# Tuning a nanobody against an Anaerobacillus sulfurtransferase

The target is a sulfurtransferase from Anaerobacillus, or possibly one domain of it: MNIILISTLILCLFYLYQRYFPIWYVPNMDGVNVNSGNHIVYLDVRDYQDASHNPVQGAFNLPYAYLKRHHDQISSCQVVVVASDPVLKNLSIRFLKGHGFKVVGYQLIK

The starting nanobody, numbered sequentially rather than by an antibody scheme: EVQLVESGGGLVQPGGSLRLSCAASGFTFEDRHMSWVRQAPGKGLEWIGRIDFYGPTNYNPSLKSLVTISRDNSKNTLYLQMNSLRAEDTATYYCARERIGGYNPLDNIDIWGQGTTVTVSS

Predicted structure:
């Protein structure tokens, strides 16, 4: 069996998993106010254009594309993810969990 | 050593304009959100606005029409342009570096500059 073929398949499966596999243990928190006394950061991972057109009050916009380089600047290890769609939500939650964050919930905002 | 040093303050007449500068050192300036804060004599801190590392700005709504924040990453310098200045704009102006944090922008500041004083008087 060709090692290049197997490696390509593994990369494809990882790609699909990161985007589409459900995350069932992170609750939807649309419209829920979270007590700020627990130092929870509302992290808006939408592109700037979307975040500026429909801002979420109290959320800090850091587009997903910048998470890899800049996640160390997030002032709390506990976050709520604000995303535009389920794929962005899944990518962001998986990234954050893989980097030591507790993702308390998510909100979907167009 | 992380440092923020403001300059460009001074006396200006009402209706005038002023540009403040903030020289940053000791950290990767291009990677950080930066902000301006002011404190009028005998008053509390008032957050003016922030410029994100990727370019967008966010302003205090009460000041939005009077100020413009910009940055030059090649010079590690943050700028505040103020126009149509009035006596109530007399304050000490601070350059600040922000973390990605919560609702109150003043709680997001991890490094403060020394401040520069602006006096608006005839």
């Amino acid at each position: 069996m060709n090692i290049i073929l197997i490696s390509t398949l593994i990369l494809c499966l990882f790609y699909l998993y990161q985007r589409y596999f459900p995350i069932w243990y992170v609750p939807n928190m649309d419209g829920v106010n979270v007590n700020s006394g627990n130092h929870i950061v509302y992290l808006d991972v939408r592109d700037y254009q979307d975040a500026s057109h429909n801002p979420v009050q109290g959320a800090f916009n850091l587009p997903y594309a910048y998470l890899k380089r800049h996640h160390d600047q997030i002032s709390s290890c506990q976050v709520v993810v604000v995303a535009s769609d389920p794929v962005l939500k899944n990518l962001s939650i998986r990234f954050l969990k893989g980097h030591g964050f507790k993702v308390v919930g998510y909100q979907l905002i167009k | 050593e992380v440092q923020l040093v403001e300059s460009g303050g001074g006396l200006v007449q009402p209706g005038g304009s002023l540009r403040l500068s903030c020289a940053a050192s000791g950290f990767t300036f291009e990677d950080r959100h930066m902000s301006w804060v002011r404190q009028a004599p005998g008053k509390g801190l008032e957050w003016i606005g922030r410029i994100d590392f990727y370019g967008p700005t966010n302003y205090n709504p009460s000041l939005k029409s009077l100020v413009t924040i910009s940055r030059d990453n090649s010079k590690n310098t943050l700028y505040l342009q103020m126009n149509s200045l009035r006596a109530e704009d007399t304050a000490t102006y601070y350059c600040a570096r922000e973390r990605i944090g919560g609702y109150n922008p003043l709680d997001n500041i991890d490094i403060w500059g020394q401040g520069t004083t602006v006096t608006v008087s005839s």

Every structure and effect described here comes from a computed prediction of the complex, not from a measurement.

## Round 1

What happens when T57R + G102K adds positive charge to the binder's CDR2 and CDR3? Predicted affinity falls sharply, and the starting design remains the current lead.

Originally, T57 only grazes target Y48, and G102 grazes target V41 and G58. The variant cannot be placed reliably on the target, so neither mutation can be singled out.

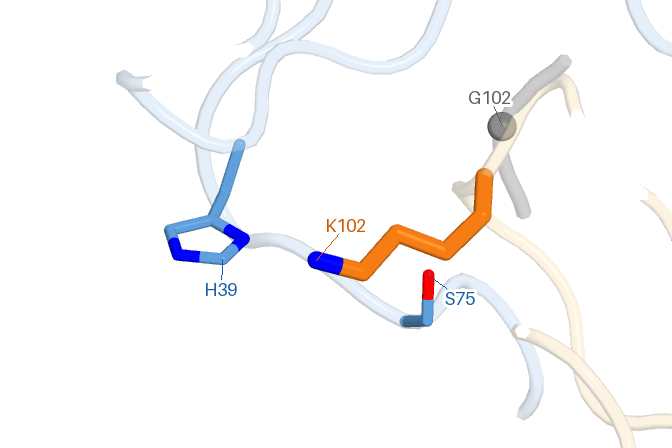
G102K laid onto the earlier pose near target H39 and S75, with the old side chain gray, the new one orange and target residues blue. Each close-up shows one of several predicted models, with close polar atoms joined by dashes; the discussion ignores those that don't recur across predictions.

## Round 2

How about R32Y + D52H, which trades charges for rings in CDR1 and CDR2? This design is predicted to bind more tightly and becomes the current lead, carrying both mutations forward.

Y32 rests against target Q73, as the arginine did. D52 had no lasting partner, whereas H52 lies against target F60. That meeting of rings is a plausible source of the gain, though neither mutation is tested alone.

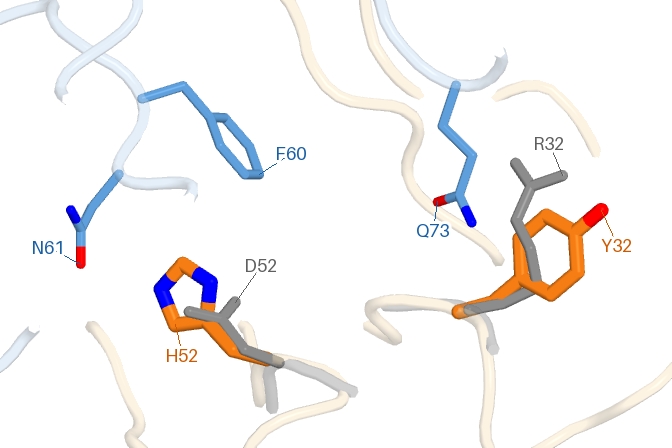
R32Y + D52H with target F60, N61 and Q73.

## Round 3

What does D107Y, another ring in place of a charge, do in CDR3? It lowers predicted affinity greatly and is discarded.

D107 sits against target N38 and hydrogen-bonds to it, but with tyrosine no dependable binding pose emerges. A compact carboxylate probably suits that amide better than a bulky ring does.

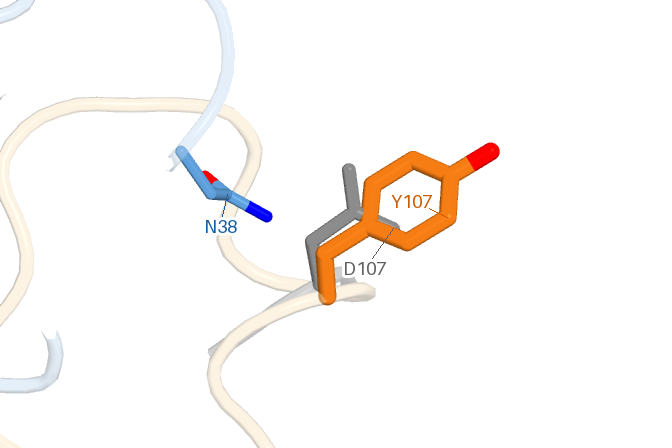
D107Y laid onto the earlier pose beside target N38.

## Round 4

How does CDR3 respond to I100E? The variant is predicted to bind far more weakly, so isoleucine stays.

I100 nestles among target F60, L62, Q73 and I74, while its backbone hydrogen-bonds to Q73 and S75. Glutamate leaves the pose uncertain, plausibly because burying a charge among largely nonpolar neighbours is costly.

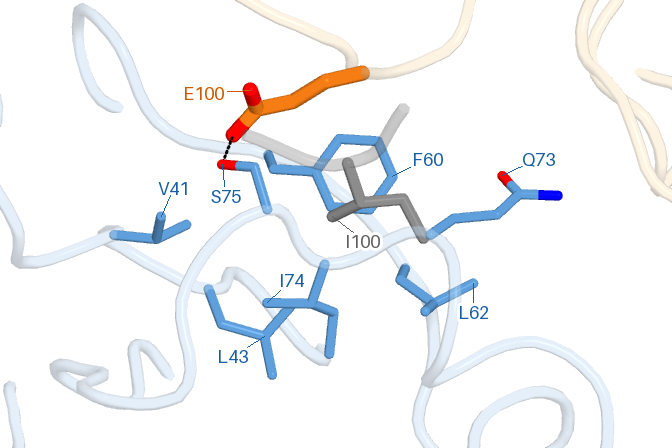
I100E among target F60, L62, Q73, I74 and S75.

## Round 5

What if G101N gives the next binder residue a side chain? Predicted affinity falls, and the current lead stands.

Glycine only brushes target V41, F60 and S75. Asparagine presses on F60 and hydrogen-bonds to the backbone of target N61, but the binder shifts. Its R99 and I100 gain contacts, while its H33, R50 and H52 all lose hold of target F60. The new contacts apparently do not repay those losses.

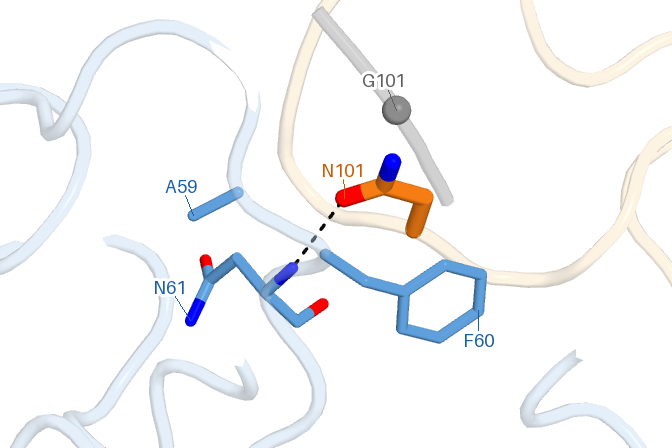
G101N with target A59, F60 and N61, the old binder laid onto the new pose.

## Round 6

Does I100L, which keeps the side chain hydrophobic, make a difference? Yes: predicted affinity drops steeply, and the mutation is rejected.

Where isoleucine fits against target F60, L62 and I74, leucine yields no trustworthy pose. Charge alone therefore cannot explain this position's sensitivity. Isoleucine branches closer to the backbone, which may both match the surface and favor the extended conformation that pairs with target Q73 and S75.

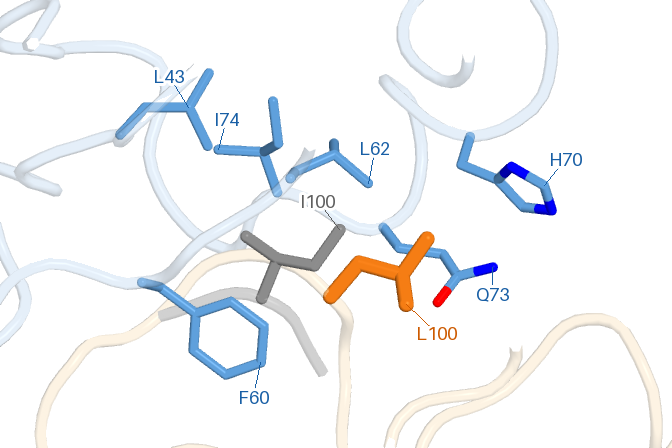
I100L laid onto the earlier pose among target L43, F60, L62 and I74.

## Round 7

What comes of D31E + Y54R, in CDR1 and CDR2? The pair is predicted to bind much more weakly, and neither is kept.

D31 forms a salt bridge with target R69. Y54 hydrogen-bonds to target N61 and lies against Y48, P63 and Y66. The variant has no reliable pose to inspect, so a longer acid, the loss of the ring, or both could be responsible.

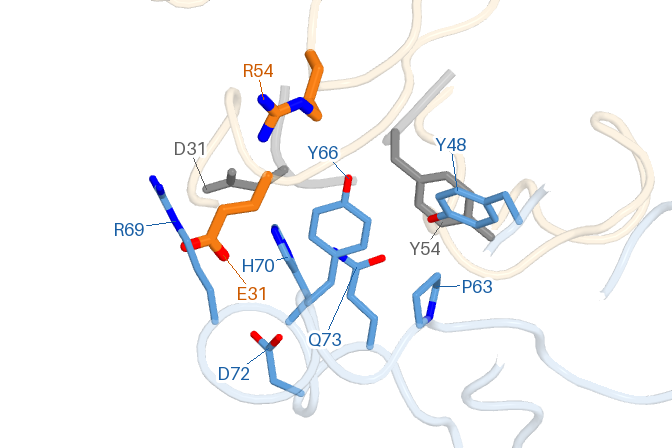
D31E + Y54R with target Y48, P63, Y66, R69 and H70.

## Round 8

Where does R99H + Y103N, both in CDR3, take the design? Predicted affinity falls a long way, leaving the current lead in place.

H99 still touches target S75, and N103 still touches target G58, like the residues they replace. Elsewhere, binder R50 loses target F60. These contacts do not account for so large a drop.

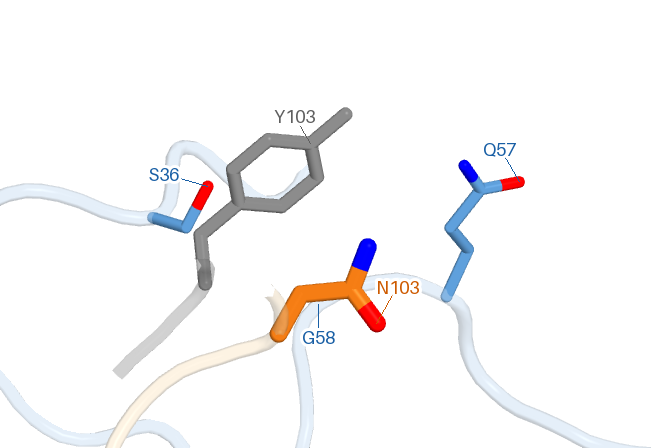
Y103N with target S36, Q57 and G58.

## Round 9

Suppose leucine returns with a partner, as I100L + Y103S? The design is predicted to bind far more weakly and is set aside.

The mutations alter both the fit at target F60, L62 and I74 and the residue resting on target G58, and no convincing pose results. Since I100L is very damaging alone, this says little about serine.

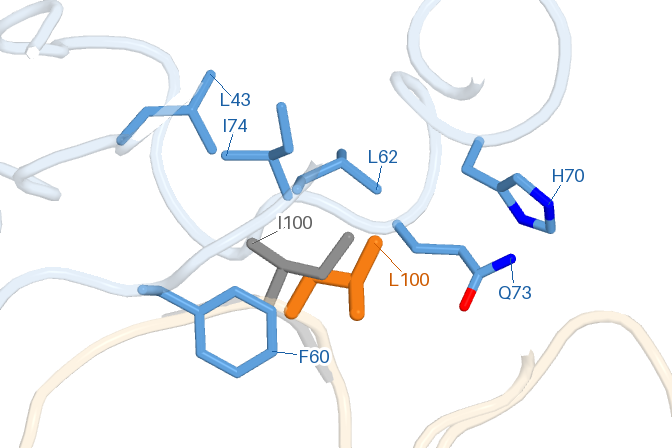
I100L with target L43, F60, L62 and I74.

## Round 10

What does a more hydrophobic CDR3, through G102V + N104I, bring? It brings a large fall in predicted affinity, so both are dropped.

G102 only skims target V41 and G58, and N104 has no persistent contact, yet the variant cannot be positioned with confidence. Branched side chains may crowd or reshape the loop, though the contacts cannot show this.

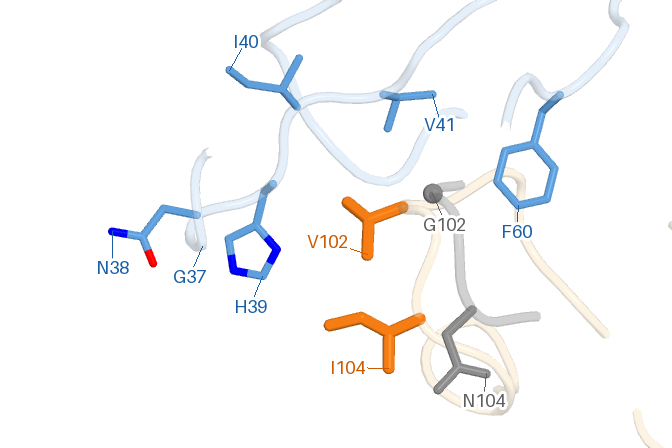
G102V + N104I with target N38, H39, V41 and F60.

## Round 11

How does P56A affect CDR2? The variant is predicted to bind more weakly, and proline is retained.

The proline ring leans on target Y48, whereas alanine keeps no steady contact. Proline often stacks well on aromatic rings, and a methyl group is probably too short to substitute.

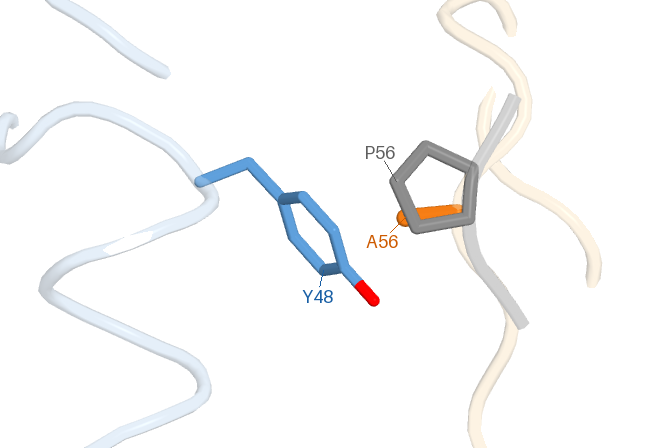
P56A beside target Y48.

## Round 12

And what of H33T, a smaller side chain in CDR1? Predicted affinity rises, and H33T joins R32Y + D52H in the current lead.

Threonine touches target F60, as histidine did, and binder Y54 loses its contact with target Y48. The contacts offer no clear explanation, although a smaller residue may share F60 more comfortably with binder H52.

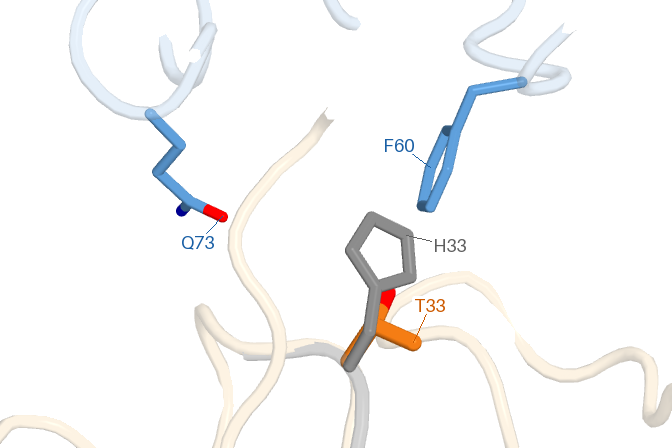
H33T with target F60 and Q73.

## Round 13

What follows from D31Y + P56V? Predicted affinity is essentially unchanged, so the current lead is kept.

Y31 gives up the salt bridge to target R69, but lies along R69, H70 and Q73 and hydrogen-bonds to target D72 and the R69 backbone. V56 preserves the contact with target Y48, which binder Y54 also regains. Broader packing may compensate for the lost charge pair, or the two mutations may offset each other.

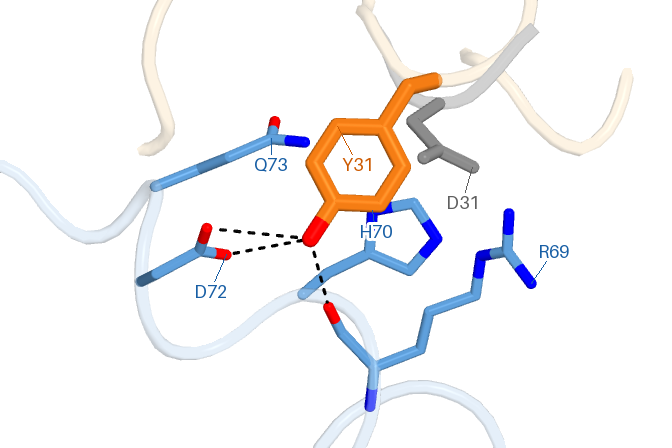
D31Y with target R69, H70, D72 and Q73.

## Round 14

How do the larger side chains of P56I + G102Y fare? This variant is predicted to bind more weakly and goes no further.

I56 keeps proline's contact with target Y48, and Y102 reaches target V41, S75 and S76, where glycine made little contact. However, binder R99 moves from target S75 to Q73 and I74, binder T33 loses target F60, and binder Y54 loses a hydrogen bond to target N61. The new ring may be displacing its neighbours, but its effect is not isolated.

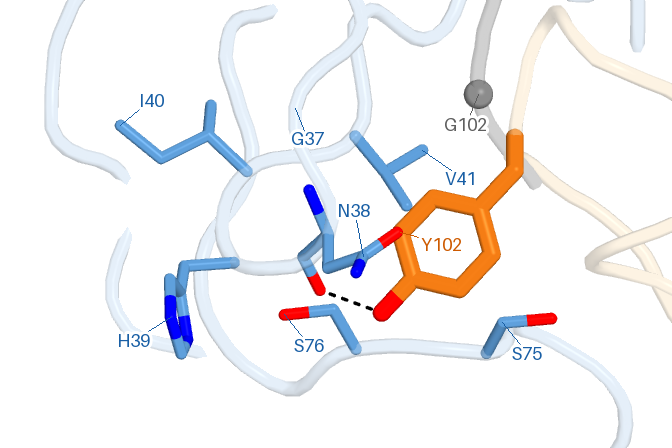
G102Y with target V41, S75 and S76.

## Round 15

What is the effect of Y54M + P56V in CDR2? Predicted affinity falls sharply, and the current lead holds.

Methionine still meets target P63 and Y66 but loses tyrosine's hydrogen bonds to target N61. V56 stays on target Y48, while binder T33 loses target F60. Because P56V also appears in the neutral pair of round 13, Y54M is the likelier cause.

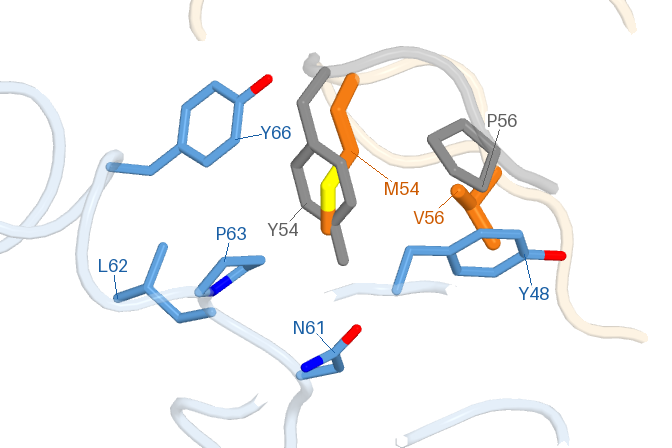
Y54M + P56V with target Y48, N61, P63 and Y66.

## Round 16

What if that position takes an acid, with Y54E? The binder is predicted to bind more weakly, so tyrosine remains.

Glutamate touches target Y48 and Y66 but gives up N61 and P63, while binder Y103 picks up target Q57. Together with the methionine and arginine variants, this suggests that the site prefers a ring for packing that also carries a hydroxyl for hydrogen bonding.

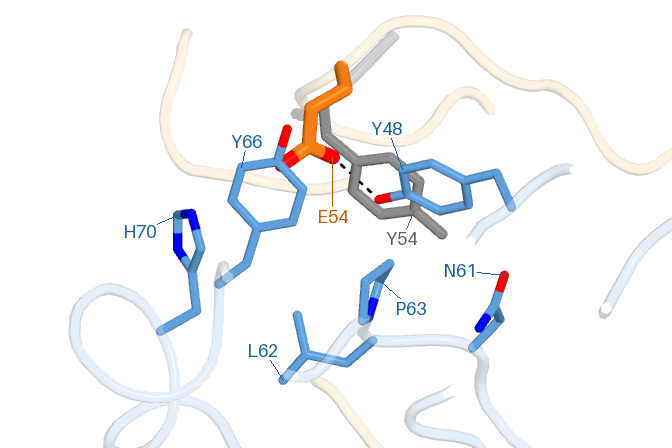
Y54E with target Y48, N61, P63 and Y66.

## What this target wants

The best design carries R32Y + H33T + D52H and is predicted to bind far more tightly than the start, in a confidently modelled pose: EVQLVESGGGLVQPGGSLRLSCAASGFTFEDYTMSWVRQAPGKGLEWIGRIHFYGPTNYNPSLKSLVTISRDNSKNTLYLQMNSLRAEDTATYYCARERIGGYNPLDNIDIWGQGTTVTVSS

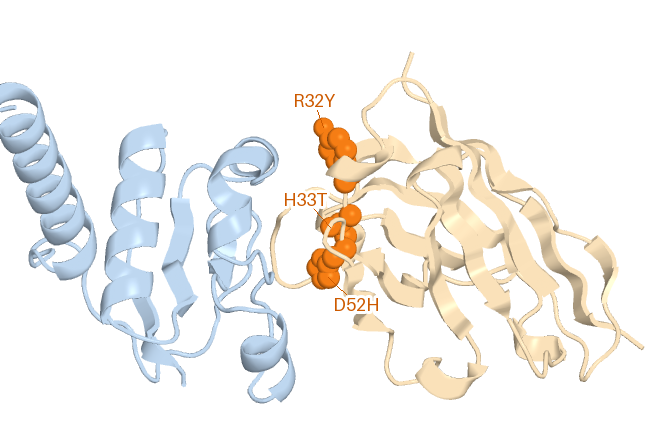
The whole final complex, with the target pale blue, the binder pale orange and side chains that differ from the start as orange spheres.

The predictions favor a binder that surrounds target F60, using a small threonine at 33, a histidine ring at 52 and isoleucine at 100. That isoleucine also fits against target L62 and I74 and pairs its backbone with Q73 and S75. Even leucine is a poor substitute.

In CDR2, the favored design sets F53 against target L62, Y66 and H70, and Y54 against P63 and Y66 with hydrogen bonds to N61. Binder position 56 seems to need enough nonpolar bulk to reach target Y48. In CDR1, Y32 rests on target Q73 and D31 pairs with target R69, although that salt bridge appears replaceable.

The predictions argue against replacing binder I100, Y54 or D107, changing R99 and Y103 together, or enlarging the glycines at 101 and 102, though 102 is only ever changed alongside another position. They also caution against adding contacts at the expense of the existing packing around target F60.